Student: The target is speriolin-like, from Colius striatus: MGENIGAPCARGTRESWGATFGSLCTESWQPRWQQLLGEIAFQLDRRIVHSVFPNADRYRGFSAATIPEGIVEMVEETERGASRDLSVAAIWNYEFVMRRLWALGYVPEVHLPAIEAFINTYGRLERSYWFPAEPNVAFLRHVVSQEVPPDLRPNAMVLLECLLQLAQEDGQPLFCY

The starting minibinder is: NKEEEIEEILEQFLSALEFLKKLFMKKIKKNPGNEKKRDRLMKRFKKLKGYVYKEFEEKIKKQ

Here is the predicted structure of the unmutated complex.
């Protein structure tokens, strides 16, 4: 996805990040916690998939939940050396990503359904609310801890922390898909 | 810091082997009674383990 064209104000711009979406401060213009949660889940899903398949665009149509099937498909494809090299890379990438997420409290049996549920239920945040500016981390933590309903907060916080970790590791803006 | 990187590579390698084993066992369990499919999957599993070992050796060599 990586749409950085003409909008490099993501990092280091205080006005852009002072209160992410706060400069749009009417209740009719502020994104709601629902759309933010759906977007966090979407960005995490895409980031996991892109981390596993960084050089294999063909396999980026999978979701985080279906990556194991994607790896099997790579293994089962016709006899090409490149396919086998990509399969090994994908396995290593997947184990690396999953170990990092697990250390943050990620549990596939819980959080893959949560990702899908948040995306399907709440949808995405309109791109104009965050592009070209990078979302403020403190603001996202505030929304998840204070505005997301208490029964969703534990899972929502794990998803946010996972997204923050992966963004830090790959150096891309927090919302970039 | 070199020793820490080698330990990380080793842990990653062991986790990759465990993931690979789980992946193929899950696939085999989804095809009960299909011995032809099971044998094909086991052959692929063994071959892919070999590639993971080679990648591990290359990562260690670069340290």
């Amino acid at each position: 996805m990586g749409e950085n064209i003409g909008a490099p104000c993501a990092r280091g711009t205080r006005e852009s990040w002072g209160a992410t979406f706060g400069s749009l401060c009417t209740e009719s213009w502020q994104p709601r916690w629902q759309q933010l949660l759906g977007e966090i889940a979407f960005q995490l899903d895409r980031r996991i998939v892109h981390s596993v398949f960084p050089n294999a665009d063909r396999y980026r149509g999978f979701s985080a939940a279906t990556i194991p099937e994607g790896i099997v498909e790579m293994v089962e494809e016709t006899e090409r050396g490149a396919s086998r090299d990509l399969s090994v890379a994908a396995i290593w990438n997947y184990e690396f990503v999953m170990r990092r997420l697990w250390a943050l409290g990620y549990v596939p049996e819980v959080h893959l359904p949560a990702i899908e549920a948040f995306i399907n239920t709440y949808g995405r945040l309109e791109r104009s609310y965050w592009f070209p500016a990078e979302p403020n981390v403190a603001f996202l933590r505030h929304v998840v801890s204070q505005e997301v309903p208490p029964d969703l907060r534990p899972n929502a916080m794990v998803l946010l922390e996972c997204l923050l970790q992966l963004a830090q590791e790959d150096g891309q803006p927090l919302f970039c898909y | 810091n070199k020793e820490e990187e080698i330990e990380e590579i080793l842990e990653q390698f062991l986790s990759a082997l465990e993931f690979l084993k789980k992946l193929f066992m899950k696939k085999i369990k989804k095809n009960p009674g299909n011995e032809k499919k099971r044998d094909r999957l086991m052959k692929r599993f063994k071959k892919l383990k070999g590639y993971v070992y080679k990648e591990f050796e290359e990562k260690i060599k670069k340290q």

Tutor: All the structures and binding outcomes here are computer predictions, not measurements.

Student: What does Leu41→Arg do in the binder's second helix?

Tutor: It is predicted to weaken binding. Neither this mutant nor the starting design has a reliable placement on the target, so contacts cannot tell us why.

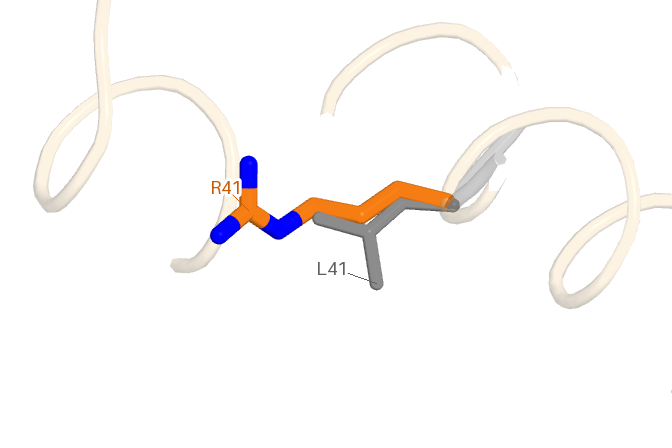
Leu41→Arg, with the old side chain gray and the new one orange; target residues, blue in these close-ups, are too distant to appear here. Dashes in these pictures mark polar contacts in a single prediction; the description keeps to bonds found in a majority of the models.

Student: How about Lys30→Arg + Arg44→Phe, one in each helix?

Tutor: That is a poorer predicted binder. One mutation keeps a positive charge and the other trades one for an aromatic ring, but placement stays uncertain and neither can be singled out.

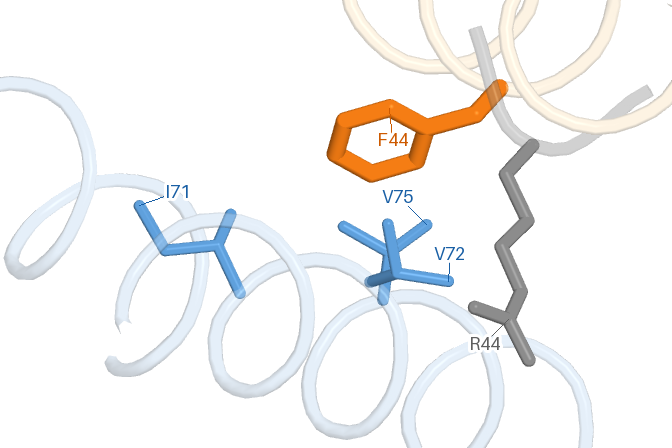
Arg44→Phe, with target Ile71, Val72 and Val75.

Student: And Val52→Ser, in the second helix?

Tutor: Predicted binding weakens. Serine is more polar and less branched than valine, but with no trustworthy pose there is no contact to blame. The starting design remains the running best.

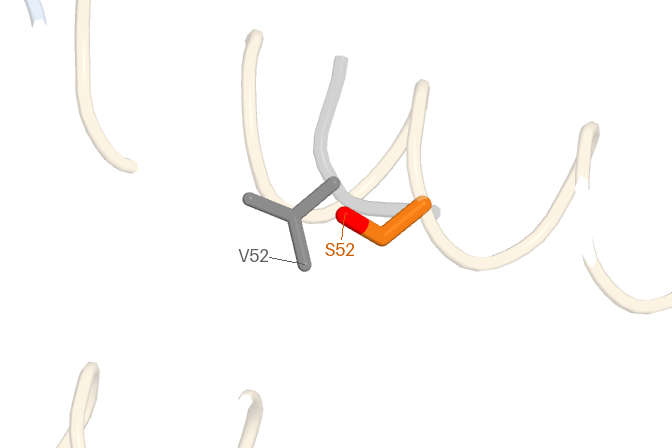
Val52→Ser, with no target residue near enough to be drawn.

Student: What happens with Ser15→Gly + Tyr51→Trp?

Tutor: This mutant is a better predicted binder and becomes the running best. A credible pose now appears. In the second helix, Trp51 rests against target Arg84 and Val88, while Gly15 in the first only grazes target Glu95. The broad indole may supply packing surface and glycine may make room, though their contributions cannot be separated.

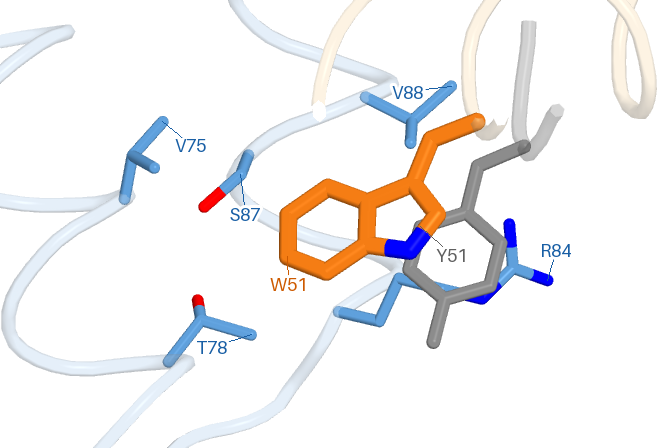
Tyr51→Trp, with target Val75, Thr78, Arg84, Ser87 and Val88.

Student: On that design, what about Lys27→Glu + Lys49→Leu?

Tutor: Predicted binding is essentially unchanged, so neither is kept. Lys27 lies against target Val72, which the shorter glutamate hardly reaches, and position 49 makes no lasting contact as either residue. Binder Lys26 gains a salt bridge to target Glu69 while binder Glu11 loses its own to target Arg99, so the changes may cancel.

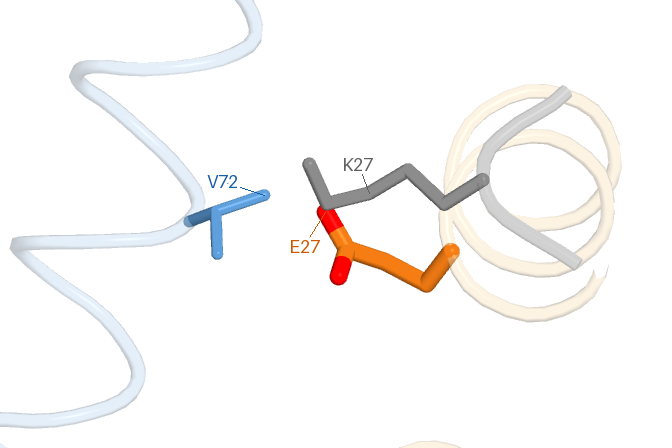
Lys27→Glu, with target Val72.

Student: And Gln12→Met + Lys49→Leu + Phe56→Lys?

Tutor: Together they are predicted to strengthen binding, and all three enter the running best. Gln12 already meets target Trp92, but Met12 reaches target Phe96 as well. Lys56 settles against Trp92, which Phe56 only brushes. Flexible methionine and lysine's hydrocarbon stem can both fit against aromatic rings, which may explain the gain. Leu49 still has no lasting contact, while binder Arg44 now leans on target Glu79.

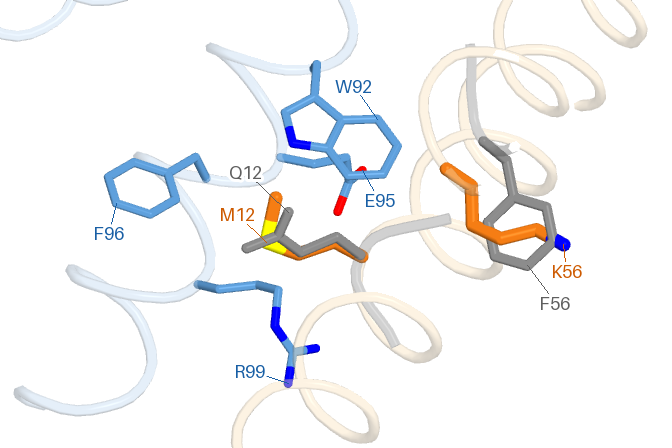
Gln12→Met and Phe56→Lys, with target Trp92, Glu95, Phe96 and Arg99.

Student: What does Lys37→Arg + Leu48→Asp do in the second helix?

Tutor: It is a much poorer predicted binder, with no dependable pose. Lys37 has no stable target contact to lose, whereas Leu48 sits against target Val75. Putting a charge against that nonpolar side chain is a plausible cause, though the pair does not isolate it.

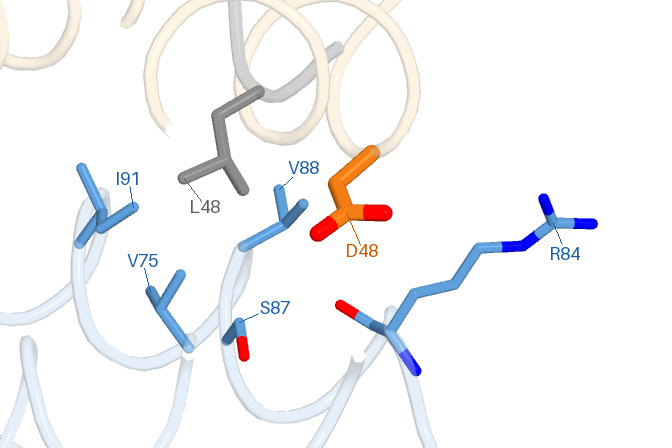
Leu48→Asp, with target Val75, Arg84, Ser87, Val88 and Ile91.

Student: What about Leu23→Ile + Lys27→Glu + Leu48→Asp?

Tutor: Predicted binding weakens sharply, and again the pose becomes uncertain. In the running best, Leu23 touches target Pro68 and Val72, Lys27 also meets Val72, and Leu48 covers target Val75. Changing all three may disturb too much of this nonpolar patch. Asp48 is shared with the previous mutant, which makes it a suspect.

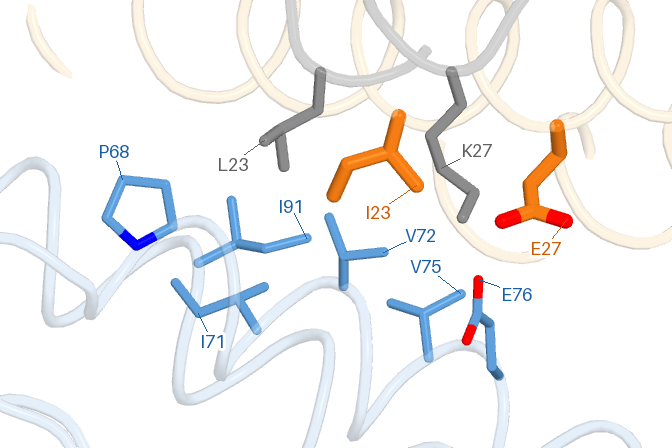
Leu23→Ile and Lys27→Glu, with target Pro68, Ile71, Val72, Val75, Glu76 and Ile91.

Student: And Phe45→Thr + Leu48→Asp?

Tutor: This is a far better predicted binder, and the new running best. The pose shifts. Position 48 leaves target Val75, and its aspartate forms a salt bridge with target Arg84 while resting on target Val88. Thr45 lightly touches target Val75 and Ile91, where Phe45 has no lasting contact. Binder Phe24 now covers Val75, and binder Lys37 takes over from binder Arg44 in pairing with target Glu79.

Student: Why would Asp48 behave so differently here?

Tutor: Perhaps removing the bulky Phe45 lets the helix settle where the aspartate finds a positive partner. That is an inference, since neither mutation appears alone, but it shows how much a residue's effect can depend on its neighbours.

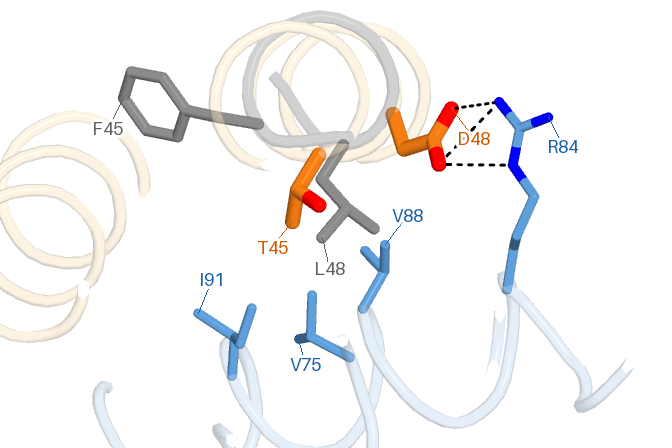
Leu48→Asp and Phe45→Thr, with target Val75, Arg84, Val88 and Ile91.

Student: From there, what does Arg44→Glu do?

Tutor: It is predicted to weaken binding, so arginine stays. Arg44 hydrogen-bonds to target Thr78 and lies along target Arg84 despite their like charges. Glu44 turns that repulsion into a salt bridge but gives up the hydrogen bond and the packing. Those may be worth more, especially as binder Asp48 already pairs with Arg84.

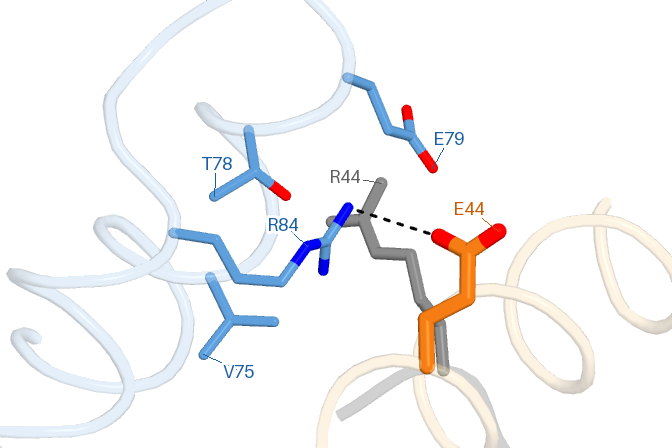
Arg44→Glu, with target Val75, Thr78, Glu79 and Arg84.

Student: What about Phe19→Tyr, in the first helix?

Tutor: That mutant is a much poorer predicted binder. Phe19 nestles against target Pro68, Ile71 and Tyr94, while Tyr19 keeps no stable contact. The binder also loses Glu11's salt bridge to target Arg99 and Leu41's packing against target Glu79. The added hydroxyl probably lacks room or a polar partner in this largely hydrophobic site.

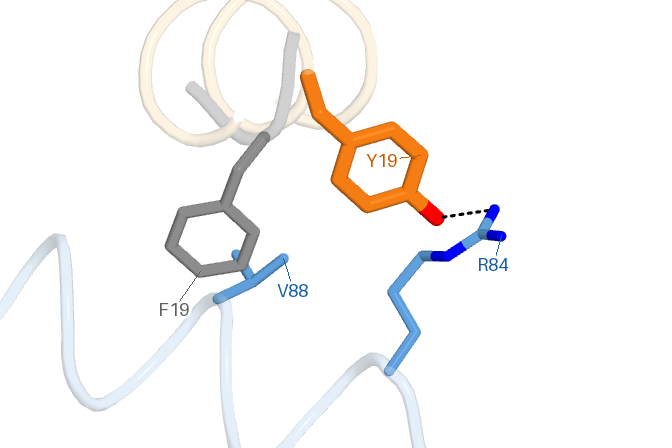
Phe19→Tyr, with target Arg84 and Val88.

Student: And Leu23→Ile by itself?

Tutor: It is predicted to strengthen binding and joins the running best. Both side chains meet target Pro68, Ile71 and Val72, so the contacts do not fully explain the gain. Isoleucine branches nearer the backbone and may fit more snugly. Binder Phe24 now reaches Val72 too, and binder Glu11 exchanges its salt bridge with target Arg99 for a backbone hydrogen bond. The earlier loss with Ile23 may therefore reflect its companion mutations or the different pose.

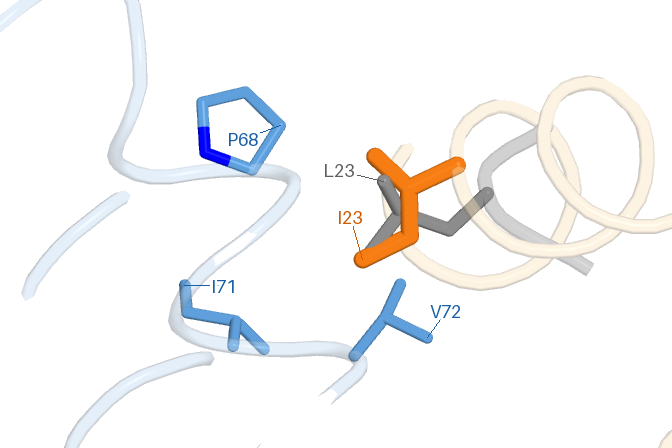
Leu23→Ile, with target Pro68, Ile71 and Val72.

Student: How does Lys37→Leu + Leu49→Ala fare?

Tutor: Predicted binding falls steeply, and no reliable pose remains. Lys37 forms a salt bridge with target Glu79, which leucine cannot do. Leu49 by now lies against target Val88 and Ile91, which alanine is probably too short to cover. Either loss, or both, could be responsible.

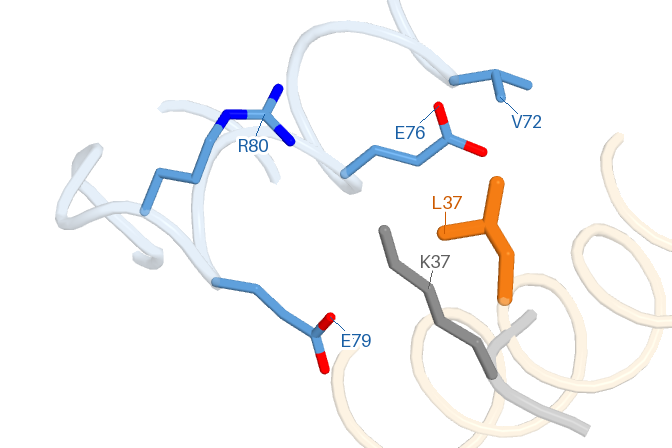
Lys37→Leu, with target Val72, Glu76, Glu79 and Arg80.

Student: What about Ile9→Ala + Gly15→Asn + Ala16→Lys, all in the first helix?

Tutor: This is a far poorer predicted binder, also without a credible placement. Ile9 rests on target Trp92, and alanine offers less surface. Gly15 skims target Glu95 and Arg99, and Ala16 skims target Ile91 and Glu95. Such light contacts can mean there is little room, so larger residues may crowd the interface, but no single mutation can be blamed.

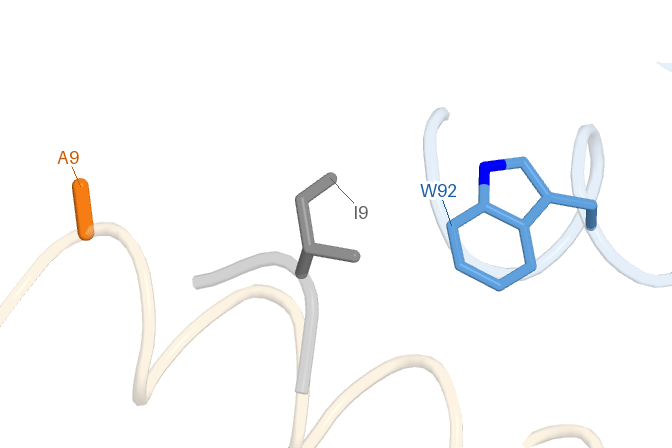
Ile9→Ala, with target Trp92.

Student: And Lys37→Arg alone?

Tutor: Predicted binding stays about level, and the running best keeps lysine. Arginine preserves the packing and salt bridge with target Glu79, and sits similarly close to the positive target Arg80. Binder Leu41 and Thr45 gain packing against target Val75, without a clear benefit. Either long, positive side chain seems to serve here.

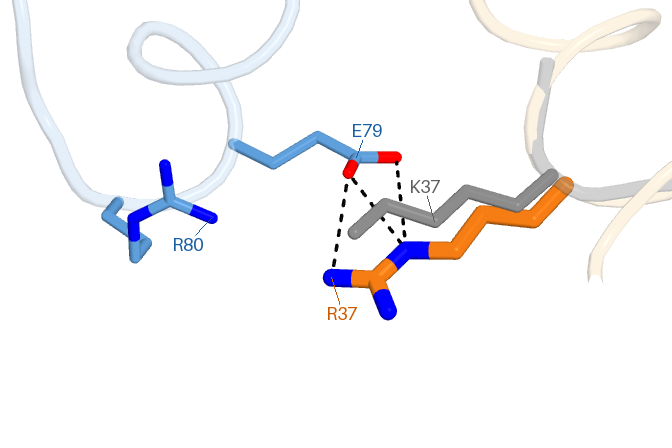
Lys37→Arg, with target Glu79 and Arg80.

Student: What does Thr45→Gly do?

Tutor: It is predicted to weaken binding greatly. Thr45 only brushes target Val75, Val88 and Ile91, but glycine loses even that. Binder Leu41 trades contact with target Glu76 for Val75, and binder Arg38 loses its salt bridge to Glu76. Threonine may act as a spacer, and glycine may also loosen the helix.

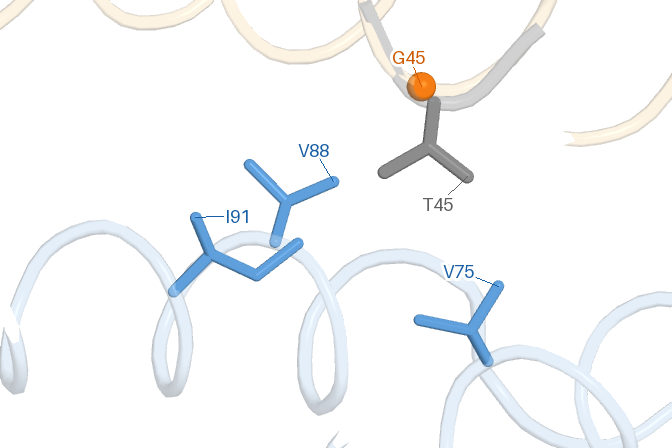
Thr45→Gly, with target Val75, Val88 and Ile91.

Student: Which design is best overall?

Tutor: The one carrying Gln12→Met + Ser15→Gly + Leu23→Ile + Phe45→Thr + Leu48→Asp + Lys49→Leu + Tyr51→Trp + Phe56→Lys. It is a far better predicted binder than the start, with a confidently modelled interface, although Trp51 is no longer among its main contacts.

Its sequence is: NKEEEIEEILEMFLGALEFLKKIFMKKIKKNPGNEKKRDRLMKRTKKDLGWVYKEKEEKIKKQ

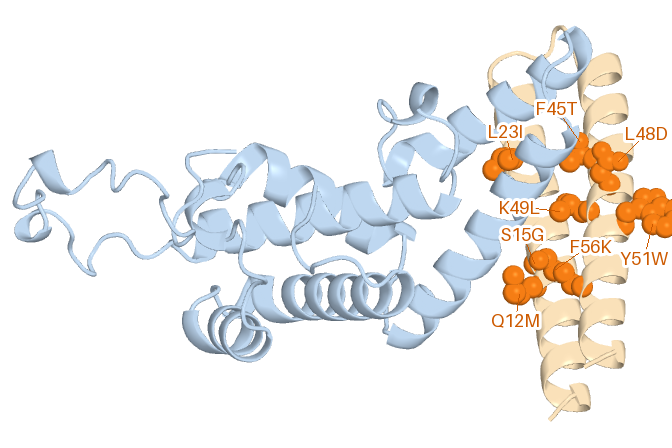
The final complex, with the target pale blue, the binder pale orange and side chains that differ from the start as orange spheres.

Student: So what does this target want from a binder?

Tutor: The predictions favor covering its helical face with nonpolar side chains. Binder Phe19, Ile23 and Phe24, with the stem of Lys27, cover the patch formed by target Pro68, Ile71, Val72, Val75 and Tyr94. Binder Ile9, Met12, Phe13, Val52 and Lys56 gather around target Trp92, and binder Leu49 meets target Val88 and Ile91.

They also favor matching charges along the second helix: lysine or arginine at binder position 37 and Arg40 for target Glu79, binder Arg38 for target Glu76, and binder Asp48 for target Arg84, accompanied by the compact Thr45. Binder Arg44 is preferred over glutamate, probably for its packing and its hydrogen bond to target Thr78.

They disfavor tyrosine at binder position 19, glycine at 45, and Asp48 while Phe45 remains. Less certainly, since these mutations come in groups, they argue against removing the charge at 37, trimming 9 or 49, and enlarging 15 or 16.